# Replacing side chains in an antibody Fv against a methyltransferase-family protein

The target is a Streptomycetaceae protein containing a methylated-DNA-[protein]-cysteine S-methyltransferase DNA-binding domain: MTDSGTDDGEGALPPFAESVLDLTERIPPGRVMTYGDVAEYLGEGGPRQVGRVMALYGGAVPWWRVIRADGALLPGHEQRALARYREEGTPLRSTAGRGPARGSRAAEDLPRVDLKLARWDGR

The starting Fv: VH: EVQLQESGPSLVKPSQTLSLTCSVTGVSISRYLWNWIRKFPGNKFEYMGYIGFLGITYYNPSLKSRISFTRDTSKNQFYLKLNSVTTEDTATYYCAIERQTIWGAGTTVTVSS VL: DVVMTQSPVSLPVSLGDQASISCRSSQSLLYSNGNNWLHWFLQKPGQSPKLLIYKASNRASGVPDRFSGSGSGTDFTFKISRVEAEDLGVYFCFQNFQNPVTFGGGTKLEIK

Predicted complex (target, then binder):
């Protein structure tokens, strides 16, 4: 499958990117931070800029540990993320009882990370 | 060991599209950000841009209207297309990993009628 | 864009001499964590660029300790304490502090 690139007029700066990736490496297995949590911890940027760094550079770090505030899995990488969460014991929350699907399971029925239990405070 | 190898035509005529391939071994390209850089005669380097982990691109504004990057993770290759070339695009073209830590040996492209 | 000014353009040396190369940036490359996003590489004819020094002063893996870098902000220096024949080639500084990445004009290290 050939990926078509999406233009990023601002780009992510390498120094900020390194800070985000270094922090990501320190998140313990089974814990997560939101994009906003990362920005607040670093005192720089915002959730959008952190998300950009993860989208550009995240493949070589535990990218599944930095997530959206709603706990949603990374689009296109859901099964890879789930495998990592199950391996690490990351708390998940089921969507089966919240949005019943008739028939076969759909992608929007995948579990989400349970931020109430999984969120890491930086310690 | 990560290795990168550029390939493509050595001669392109003005107004045509230059297409180059970077072939990667040692890592999956899906894990990293990948760069294109060129060197003009006279030891002048120009950064062309990158394609990131999720396929998001950055292009140097000097080239933005003419350039595009794509990738094929199944072949472990990423690609450069540069439209409407002129003799001023004559250069050696390099690909490099992430923070420009490992580069290919380059491929020289001459734009000439 | 960040303008990178490198000097000298050519540096003739005898084997065993010290070599010193200067790189200046049009704006500070110092990040808030104390790291300078200024790097040095060597390119020999027909070969891939080889990273030597990253973040102003750190040697890349496998780079001999006769190579060193120093400086901060806008002024940086690269040194070879005792030049060997394998050190000949063109040395470049570059910054990736801010997009686009930009490069110095190169310094050719050559035998007198």
């Amino acid at each position: 499958m050939t990926d078509s690139g999406t233009d990023d007029g601002e780009g992510a700066l390498p120094p900020f990117a390194e800070s985000v990736l270094d922090l990501t490496e320190r998140i313990p297995p089974g814990r997560v931070m939101t994009y906003g949590d990362v920005a607040e911890y670093l005192g720089e940027g915002g959730p959008r800029q952190v998300g950009r760094v993860m989208a550009l550079y995240g493949g070589a770090v535990p990218w599944w540990r930095v997530i959206r505030a709603d706990g949603a899995l990374l689009p296109g990488h859901e099964q890879r993320a789930l495998a990592r969460y199950r391996e690490e014991g990351t708390p998940l929350r089921s969507t089966a009882g919240r949005g019943p699907a008739r028939g076969s399971r759909a992608a929007e029925d995948l579990p989400r990370v349970d931020l109430k239990l999984a969120r890491w405070d930086g310690r | 060991e990560v290795q990168l190898q550029e390939s493509g035509p050595s001669l392109v005529k003005p107004s045509q599209t230059l297409s180059l391939t970077c072939s990667v071994t040692g890592v999956s390209i899906s894990r990293y950000l990948w760069n294109w850089i060129r060197k003009f005669p006279g030891n002048k380097f120009e950064y062309m841009g990158y394609i990131g982990f999720l396929g998001i691109t950055y292009y140097n504004p000097s080239l933005k209207s003419r350039i595009s990057f794509t990738r094929d993770t199944s072949k472990n290759q990423f690609y450069l297309k540069l439209n409407s070339v002129t003799t001023e695009d004559t250069a050696t073209y390099y690909c490099a990993i992430e923070r420009q830590t490992i580069w290919g040996a380059g491929t020289t492209v001459t734009v000439s009628s | 864009d960040v303008v990178m000014t490198q000097s000298p353009v050519s540096l003739p040396v005898s084997l065993g001499d010290q070599a010193s190369i200067s790189c200046r940036s049009s704006q500070s490359l110092l990040y808030s964590n104390g790291n300078n996003w200024l790097h040095w590489f060597l390119q020999k004819p027909g070969q891939s660029p080889k990273l030597l020094i990253y973040k102003a002063s750190n040697r890349a893996s496998g780079v001999p300790d006769r190579f060193s870098g120093s400086g901060s902000g806008t002024d940086f220096t690269f040194k070879i304490s005792r030049v060997e024949a394998e050190d000949l080639g063109v040395y470049f500084c570059f910054q990736n502090f801010q997009n686009p990445v930009t490069f110095g004009g190169g310094t050719k290290l050559e035998i007198k």

All structures and binding effects here are computed, not measured. Numbering runs sequentially along each chain. Residues marked heavy or light belong to the antibody, and all others to the target.

The heavy chain covers the largely nonpolar stretch from Ala55 to Ala60 and touches the target's acidic N-terminal tail. The light chain meets Pro14, Pro15, Glu18 and Glu44. Each step modifies the parent sequence, meaning the best design so far.

## Heavy G52P

For heavy G52P, in CDR-H2, predicted binding is much lower. The glycine only grazes Ala55 and Leu56, yet the proline variant has no reliable pose. Proline may crowd this spot or forbid a backbone shape the loop needs.

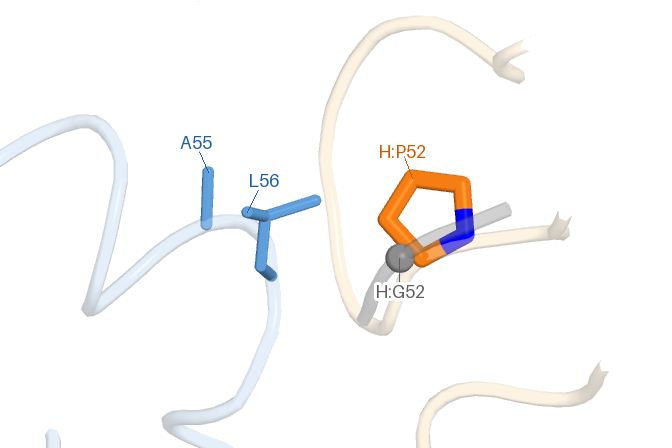
Heavy G52P beside Ala55 and Leu56, with the old side chain gray, the new one orange and target residues blue. These views use one predicted model apiece and draw its polar contacts as dashes; the text goes by what most predictions agree on, which may be fewer bonds.

## Heavy Y59L

The binder bearing heavy Y59L is predicted to outperform the parent sequence, and replaces it. This CDR-H2 tyrosine brushes Asp7, whereas leucine makes no lasting target contact. The pose shifts, bringing heavy Arg99 against Glu18 and lifting heavy Arg31 off Gly59, so the benefit is probably indirect.

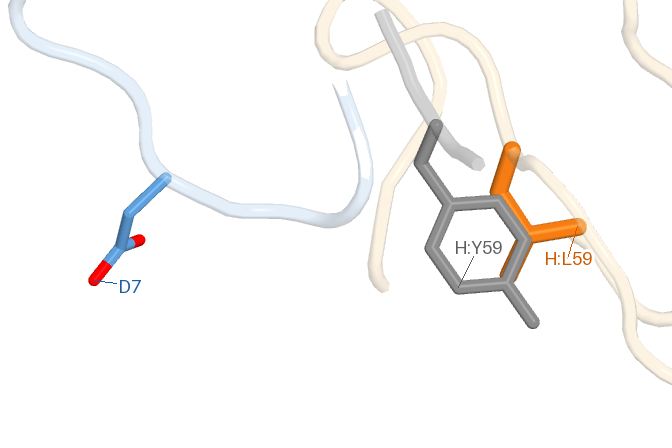
Heavy Y59L, shown with Asp7.

## Heavy L54Y

Against the target, the heavy L54Y variant is expected to perform far worse than the parent sequence. The CDR-H2 leucine rests against Ala55 and Leu74, with a backbone hydrogen bond to Ala55. Tyrosine yields no dependable complex, perhaps because its ring is too large.

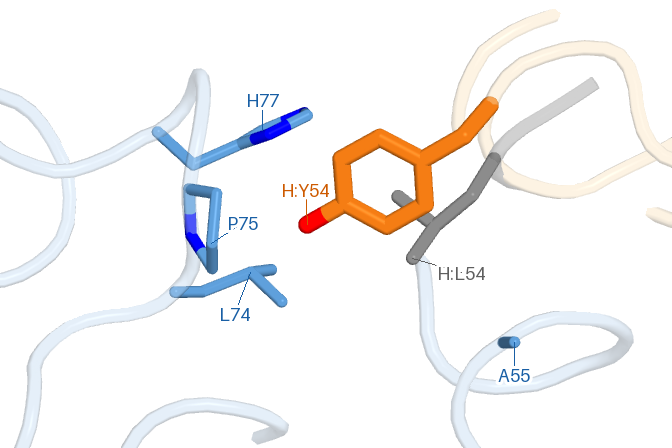
Heavy L54Y overlaid on the parent pose, near Ala55, Leu74 and His77.

## Heavy F53S and light Y31R

Heavy F53S with light Y31R is likely a major setback. Heavy Phe53 nestles among Ala55, Leu56, Gly58, Gly59 and Trp63, while light Tyr31 touches Pro15 and Glu44. Without these rings, no convincing pose emerges. Lost packing is plausible, but this step cannot apportion the blame.

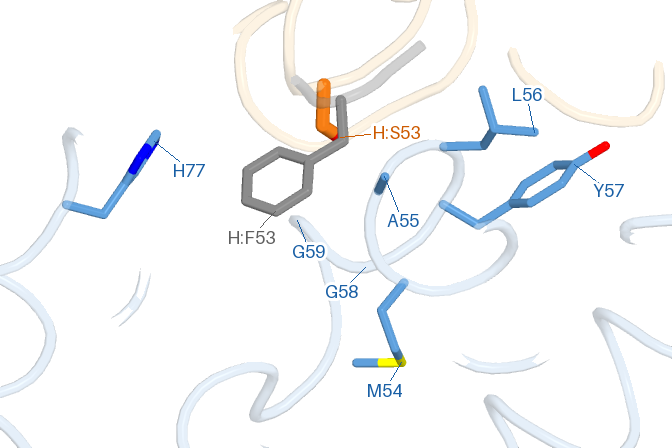
Heavy F53S overlaid on the parent pose, along Met54 to Gly59.

## Light Y31R

Calculations indicate that light Y31R alone disfavors complex formation. In CDR-L1, arginine keeps the Pro15 contact, trades tyrosine's packing and hydrogen bond with Glu44 for a salt bridge, and hydrogen-bonds to Ser19. Heavy Leu33 also loses its packing against Leu56. Matching a charge apparently does not repay the ring's fit. The loss is milder than in the previous step, suggesting that heavy F53S adds harm there.

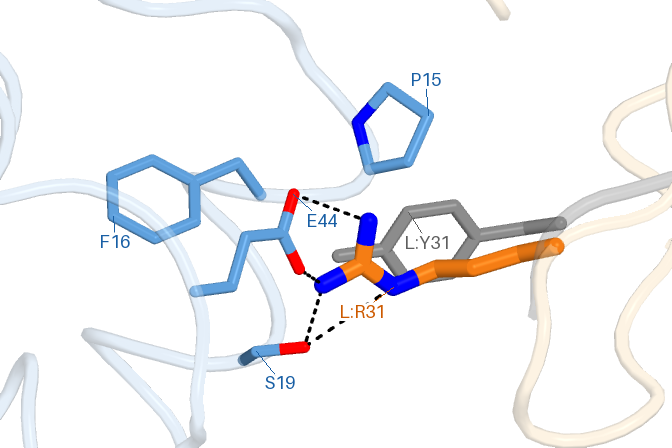
Light Y31R among Pro15, Phe16, Ser19 and Glu44.

## Heavy G52K

For heavy G52K, computed binding drops sharply. Where glycine skims Ala55 and Leu56, lysine leaves no credible pose. A long, charged side chain probably has neither room nor a partner here.

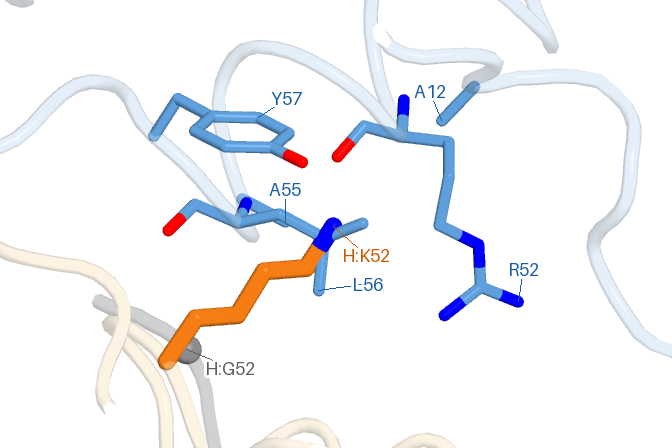
Heavy G52K overlaid on the parent pose, near Arg52, Ala55 and Leu56.

## Heavy G52L

The binder bearing heavy G52L falls far short of the parent sequence in the predictions. Leucine should suit nonpolar Ala55 and Leu56, yet the complex cannot be modelled reliably. That points to space or backbone shape, rather than polarity, as the limit.

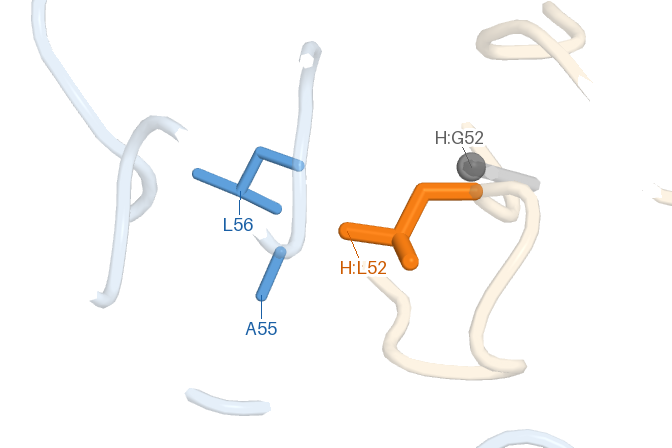
Heavy G52L beside Ala55 and Leu56.

## Heavy G52F and light W37L

The variant combining heavy G52F and light W37L is predicted to perform much worse than the parent sequence. It adds bulk beside Ala55 and Leu56, removes a framework ring lying against Pro14, Pro15 and Glu18, and finds no clear pose. Earlier steps make the glycine replacement suspect, but either could be responsible.

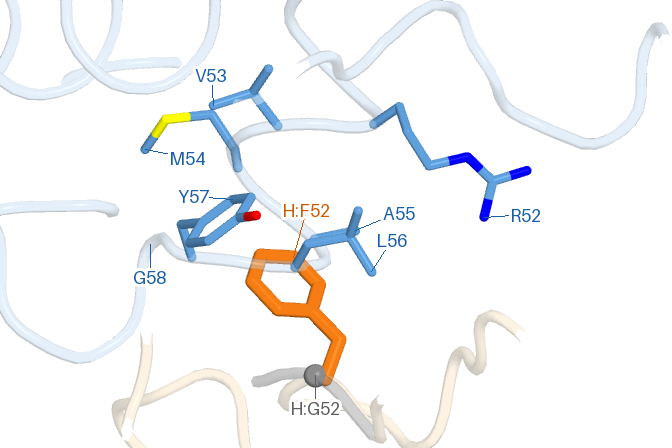
Heavy G52F overlaid on the parent pose, along Arg52 to Gly58.

## Heavy Y32N

Heavy Y32N is likely a large setback. The CDR-H1 tyrosine lies against Ala60, and with asparagine the binding mode becomes uncertain. A small amide probably cannot supply the ring's packing surface or its support for the loop.

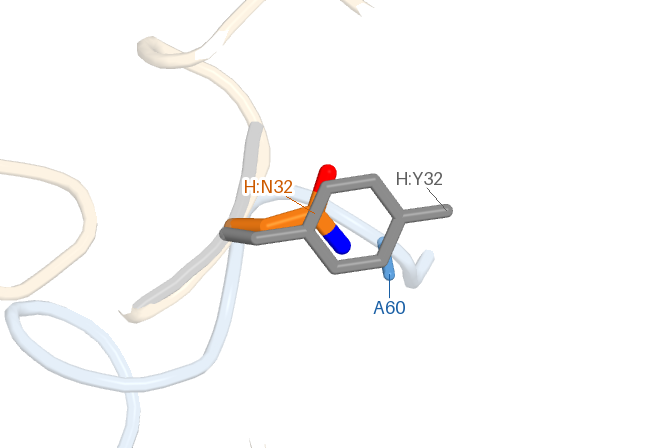
Heavy Y32N beside Ala60.

## Heavy R31S

Calculations indicate that heavy R31S is roughly neutral toward complex formation, so the parent sequence stays. This CDR-H1 position hydrogen-bonds to Ala60 backbone to backbone, which serine also does. New contacts with Asp7 from heavy Tyr50, heavy Ile56 and heavy Thr57 bring no evident gain.

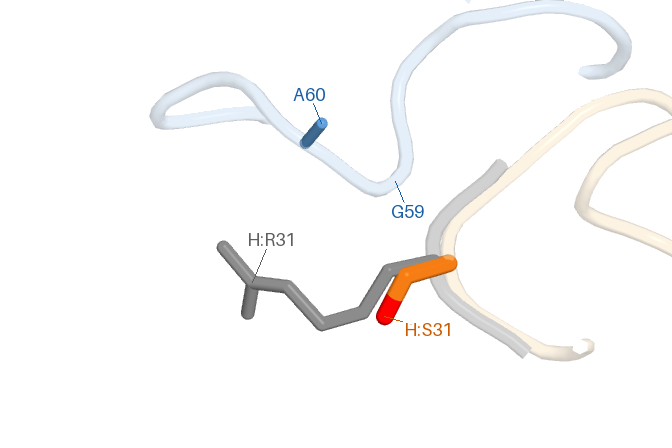
Heavy R31S beside Gly59 and Ala60.

## Heavy L33F

For heavy L33F, modelled binding is far lower. The CDR-H1 leucine fits against Leu56 and Tyr57, while phenylalanine gives no trustworthy pose. Both are hydrophobic, so size or shape is the likely obstacle.

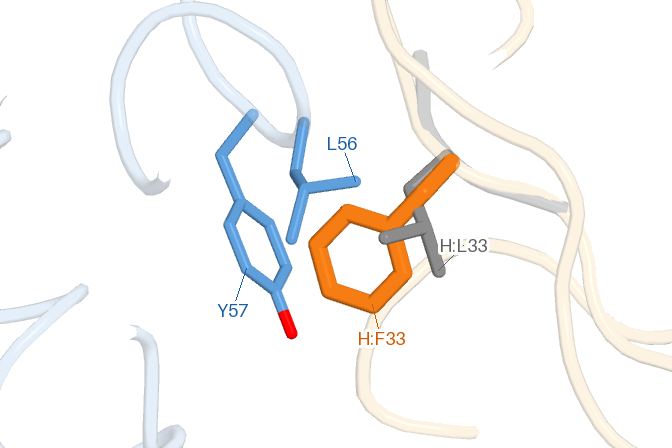
Heavy L33F overlaid on the parent pose, near Leu56 and Tyr57.

## Heavy L54D and light Y31L

The binder bearing heavy L54D and light Y31L is expected to underperform the parent sequence badly. No settled pose emerges. Aspartate brings charge to nonpolar Ala55 and Leu74, and leucine cannot keep tyrosine's hydrogen bond to Glu44. Either or both may explain the loss.

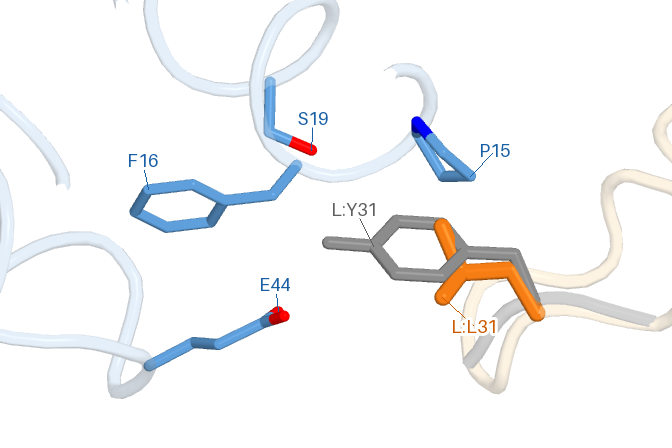
Light Y31L overlaid on the parent pose, near Pro15 and Glu44.

## Heavy R99P

Against the target, the heavy R99P variant performs far worse than the parent sequence in the calculations. This CDR-H3 arginine leans on Glu18 and forms a salt bridge with it. Proline removes the charge and constrains the backbone, and either effect could explain why the pose is left unresolved.

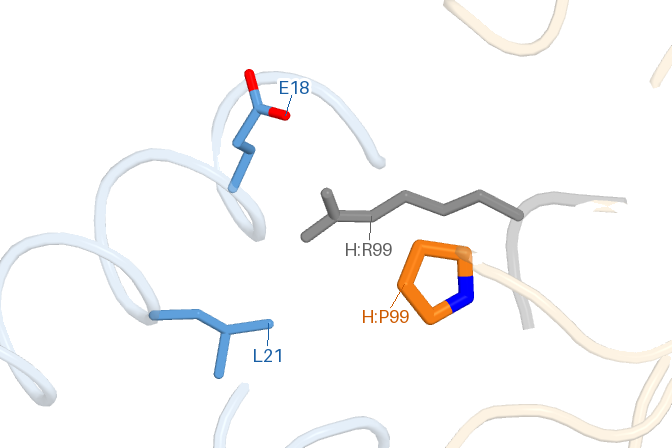
Heavy R99P overlaid on the parent pose, near Glu18 and Leu21.

## Light A60R

Light A60R is likely an improvement, and joins heavy Y59L in the parent sequence. The framework alanine has no stable target contact, but arginine reaches Glu10, packing against it and forming a salt bridge. Positive charge seems to suit the acidic tail.

The pose also shifts. Heavy Glu98 meets Leu13, while heavy Arg99 gives up packing against Glu18 to touch Gly11 and hydrogen-bond to its backbone.

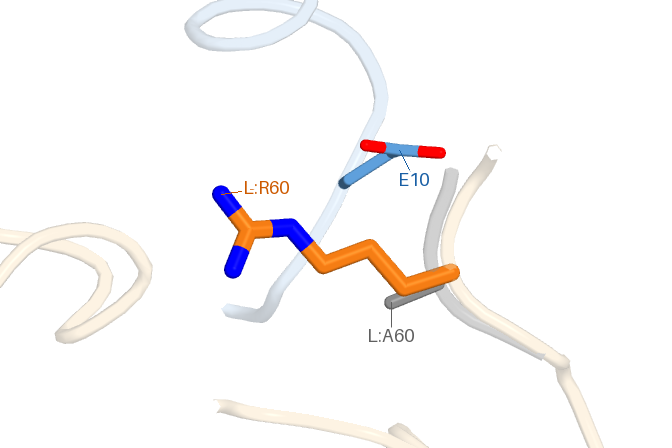
Light A60R beside Glu10, with the earlier binder overlaid on the new pose.

## Heavy L54F and light S61T

Calculations indicate that heavy L54F with light S61T strongly disfavors complex formation. Phenylalanine keeps leucine's contacts with Ala55 and Leu74 and adds His77. In the framework, threonine retains serine's hydrogen bonds to Glu10. Heavy Arg99 loses its hydrogen bond to Gly11, but the contacts do not explain so large a drop, and neither replacement is tested alone.

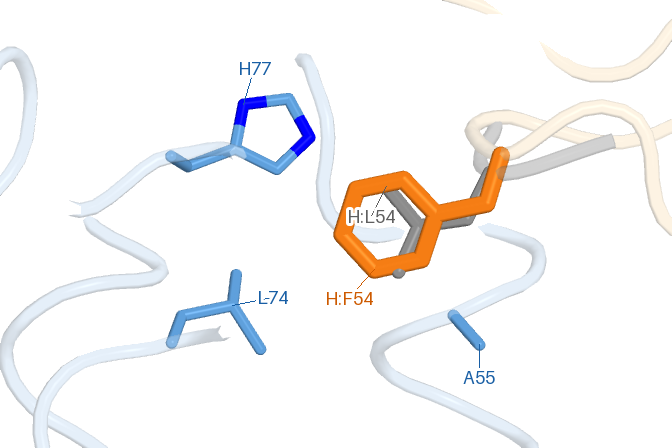
Heavy L54F among Ala55, Leu74 and His77.

## Heavy I56G and light W37Y

For heavy I56G with light W37Y, predicted binding is higher, and both are carried forward. In CDR-H2, glycine surrenders most of isoleucine's contact with Leu56. Light Tyr37 still covers Pro14, Pro15 and Glu18, exchanging tryptophan's contacts with Ala12 and Leu13 for a hydrogen bond to Glu18.

Elsewhere, heavy Arg31 gains a salt bridge to Asp3, light His39 meets Ala12, and light Tyr31 loses a hydrogen bond to Ser19. Heavy Arg99 bonds to the Ala12 backbone, losing its Gly11 hydrogen bond and Glu18 salt bridge. The smaller side chains may let the tail settle differently, though the credit cannot be divided.

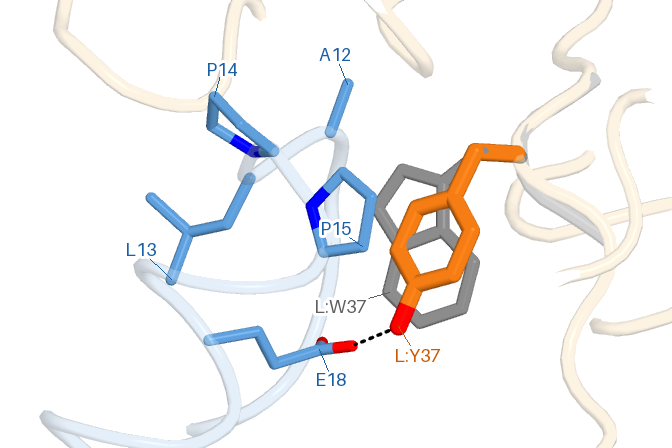
Light W37Y beside Ala12 to Pro15 and Glu18.

## The resulting design

The best design carries heavy I56G, heavy Y59L, light W37Y and light A60R: VH: EVQLQESGPSLVKPSQTLSLTCSVTGVSISRYLWNWIRKFPGNKFEYMGYIGFLGGTYLNPSLKSRISFTRDTSKNQFYLKLNSVTTEDTATYYCAIERQTIWGAGTTVTVSS VL: DVVMTQSPVSLPVSLGDQASISCRSSQSLLYSNGNNYLHWFLQKPGQSPKLLIYKASNRRSGVPDRFSGSGSGTDFTFKISRVEAEDLGVYFCFQNFQNPVTFGGGTKLEIK

It is predicted to bind far better than the starting Fv, with a confidently modelled interface.

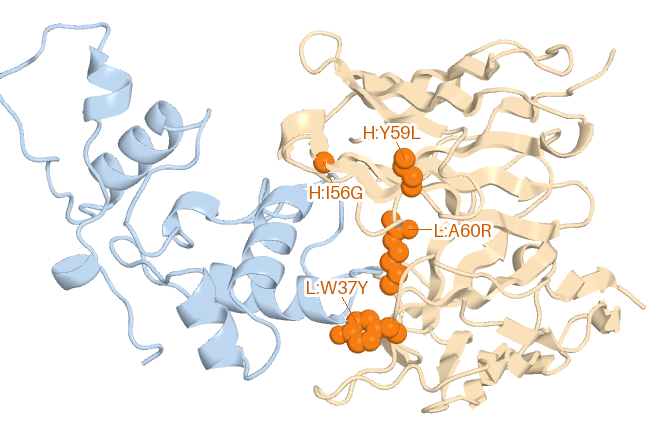
The final complex, with the target pale blue, the binder pale orange and the replaced side chains as orange spheres.

## What this target wants

Around Ala55 to Ala60, the predictions favor close nonpolar packing: aromatic rings at heavy 32 and 53, leucines at heavy 33 and 54, and glycine at heavy 52. Heavy 31 holds Ala60 through its backbone and tolerates serine when tested, though its arginine later reaches Asp3.

Around Pro15, they favor tyrosines at light 31 and 37, which combine packing with hydrogen bonds to glutamates. The evidence for light Tyr37 comes paired with heavy Gly56.

Along the acidic N-terminal region, they favor basic and hydrogen-bonding partners. In the final model, light Lys55 pairs with Glu18, light Arg60 with Asp7 and light Ser61 with Glu10, while heavy Arg99 lies along the tail. Leucine at heavy 59 appears to help indirectly.

The predictions argue against replacing heavy Gly52, putting rings at heavy 33 or 54, swapping the contacting aromatics for small polar or charged residues, and placing proline at heavy 99.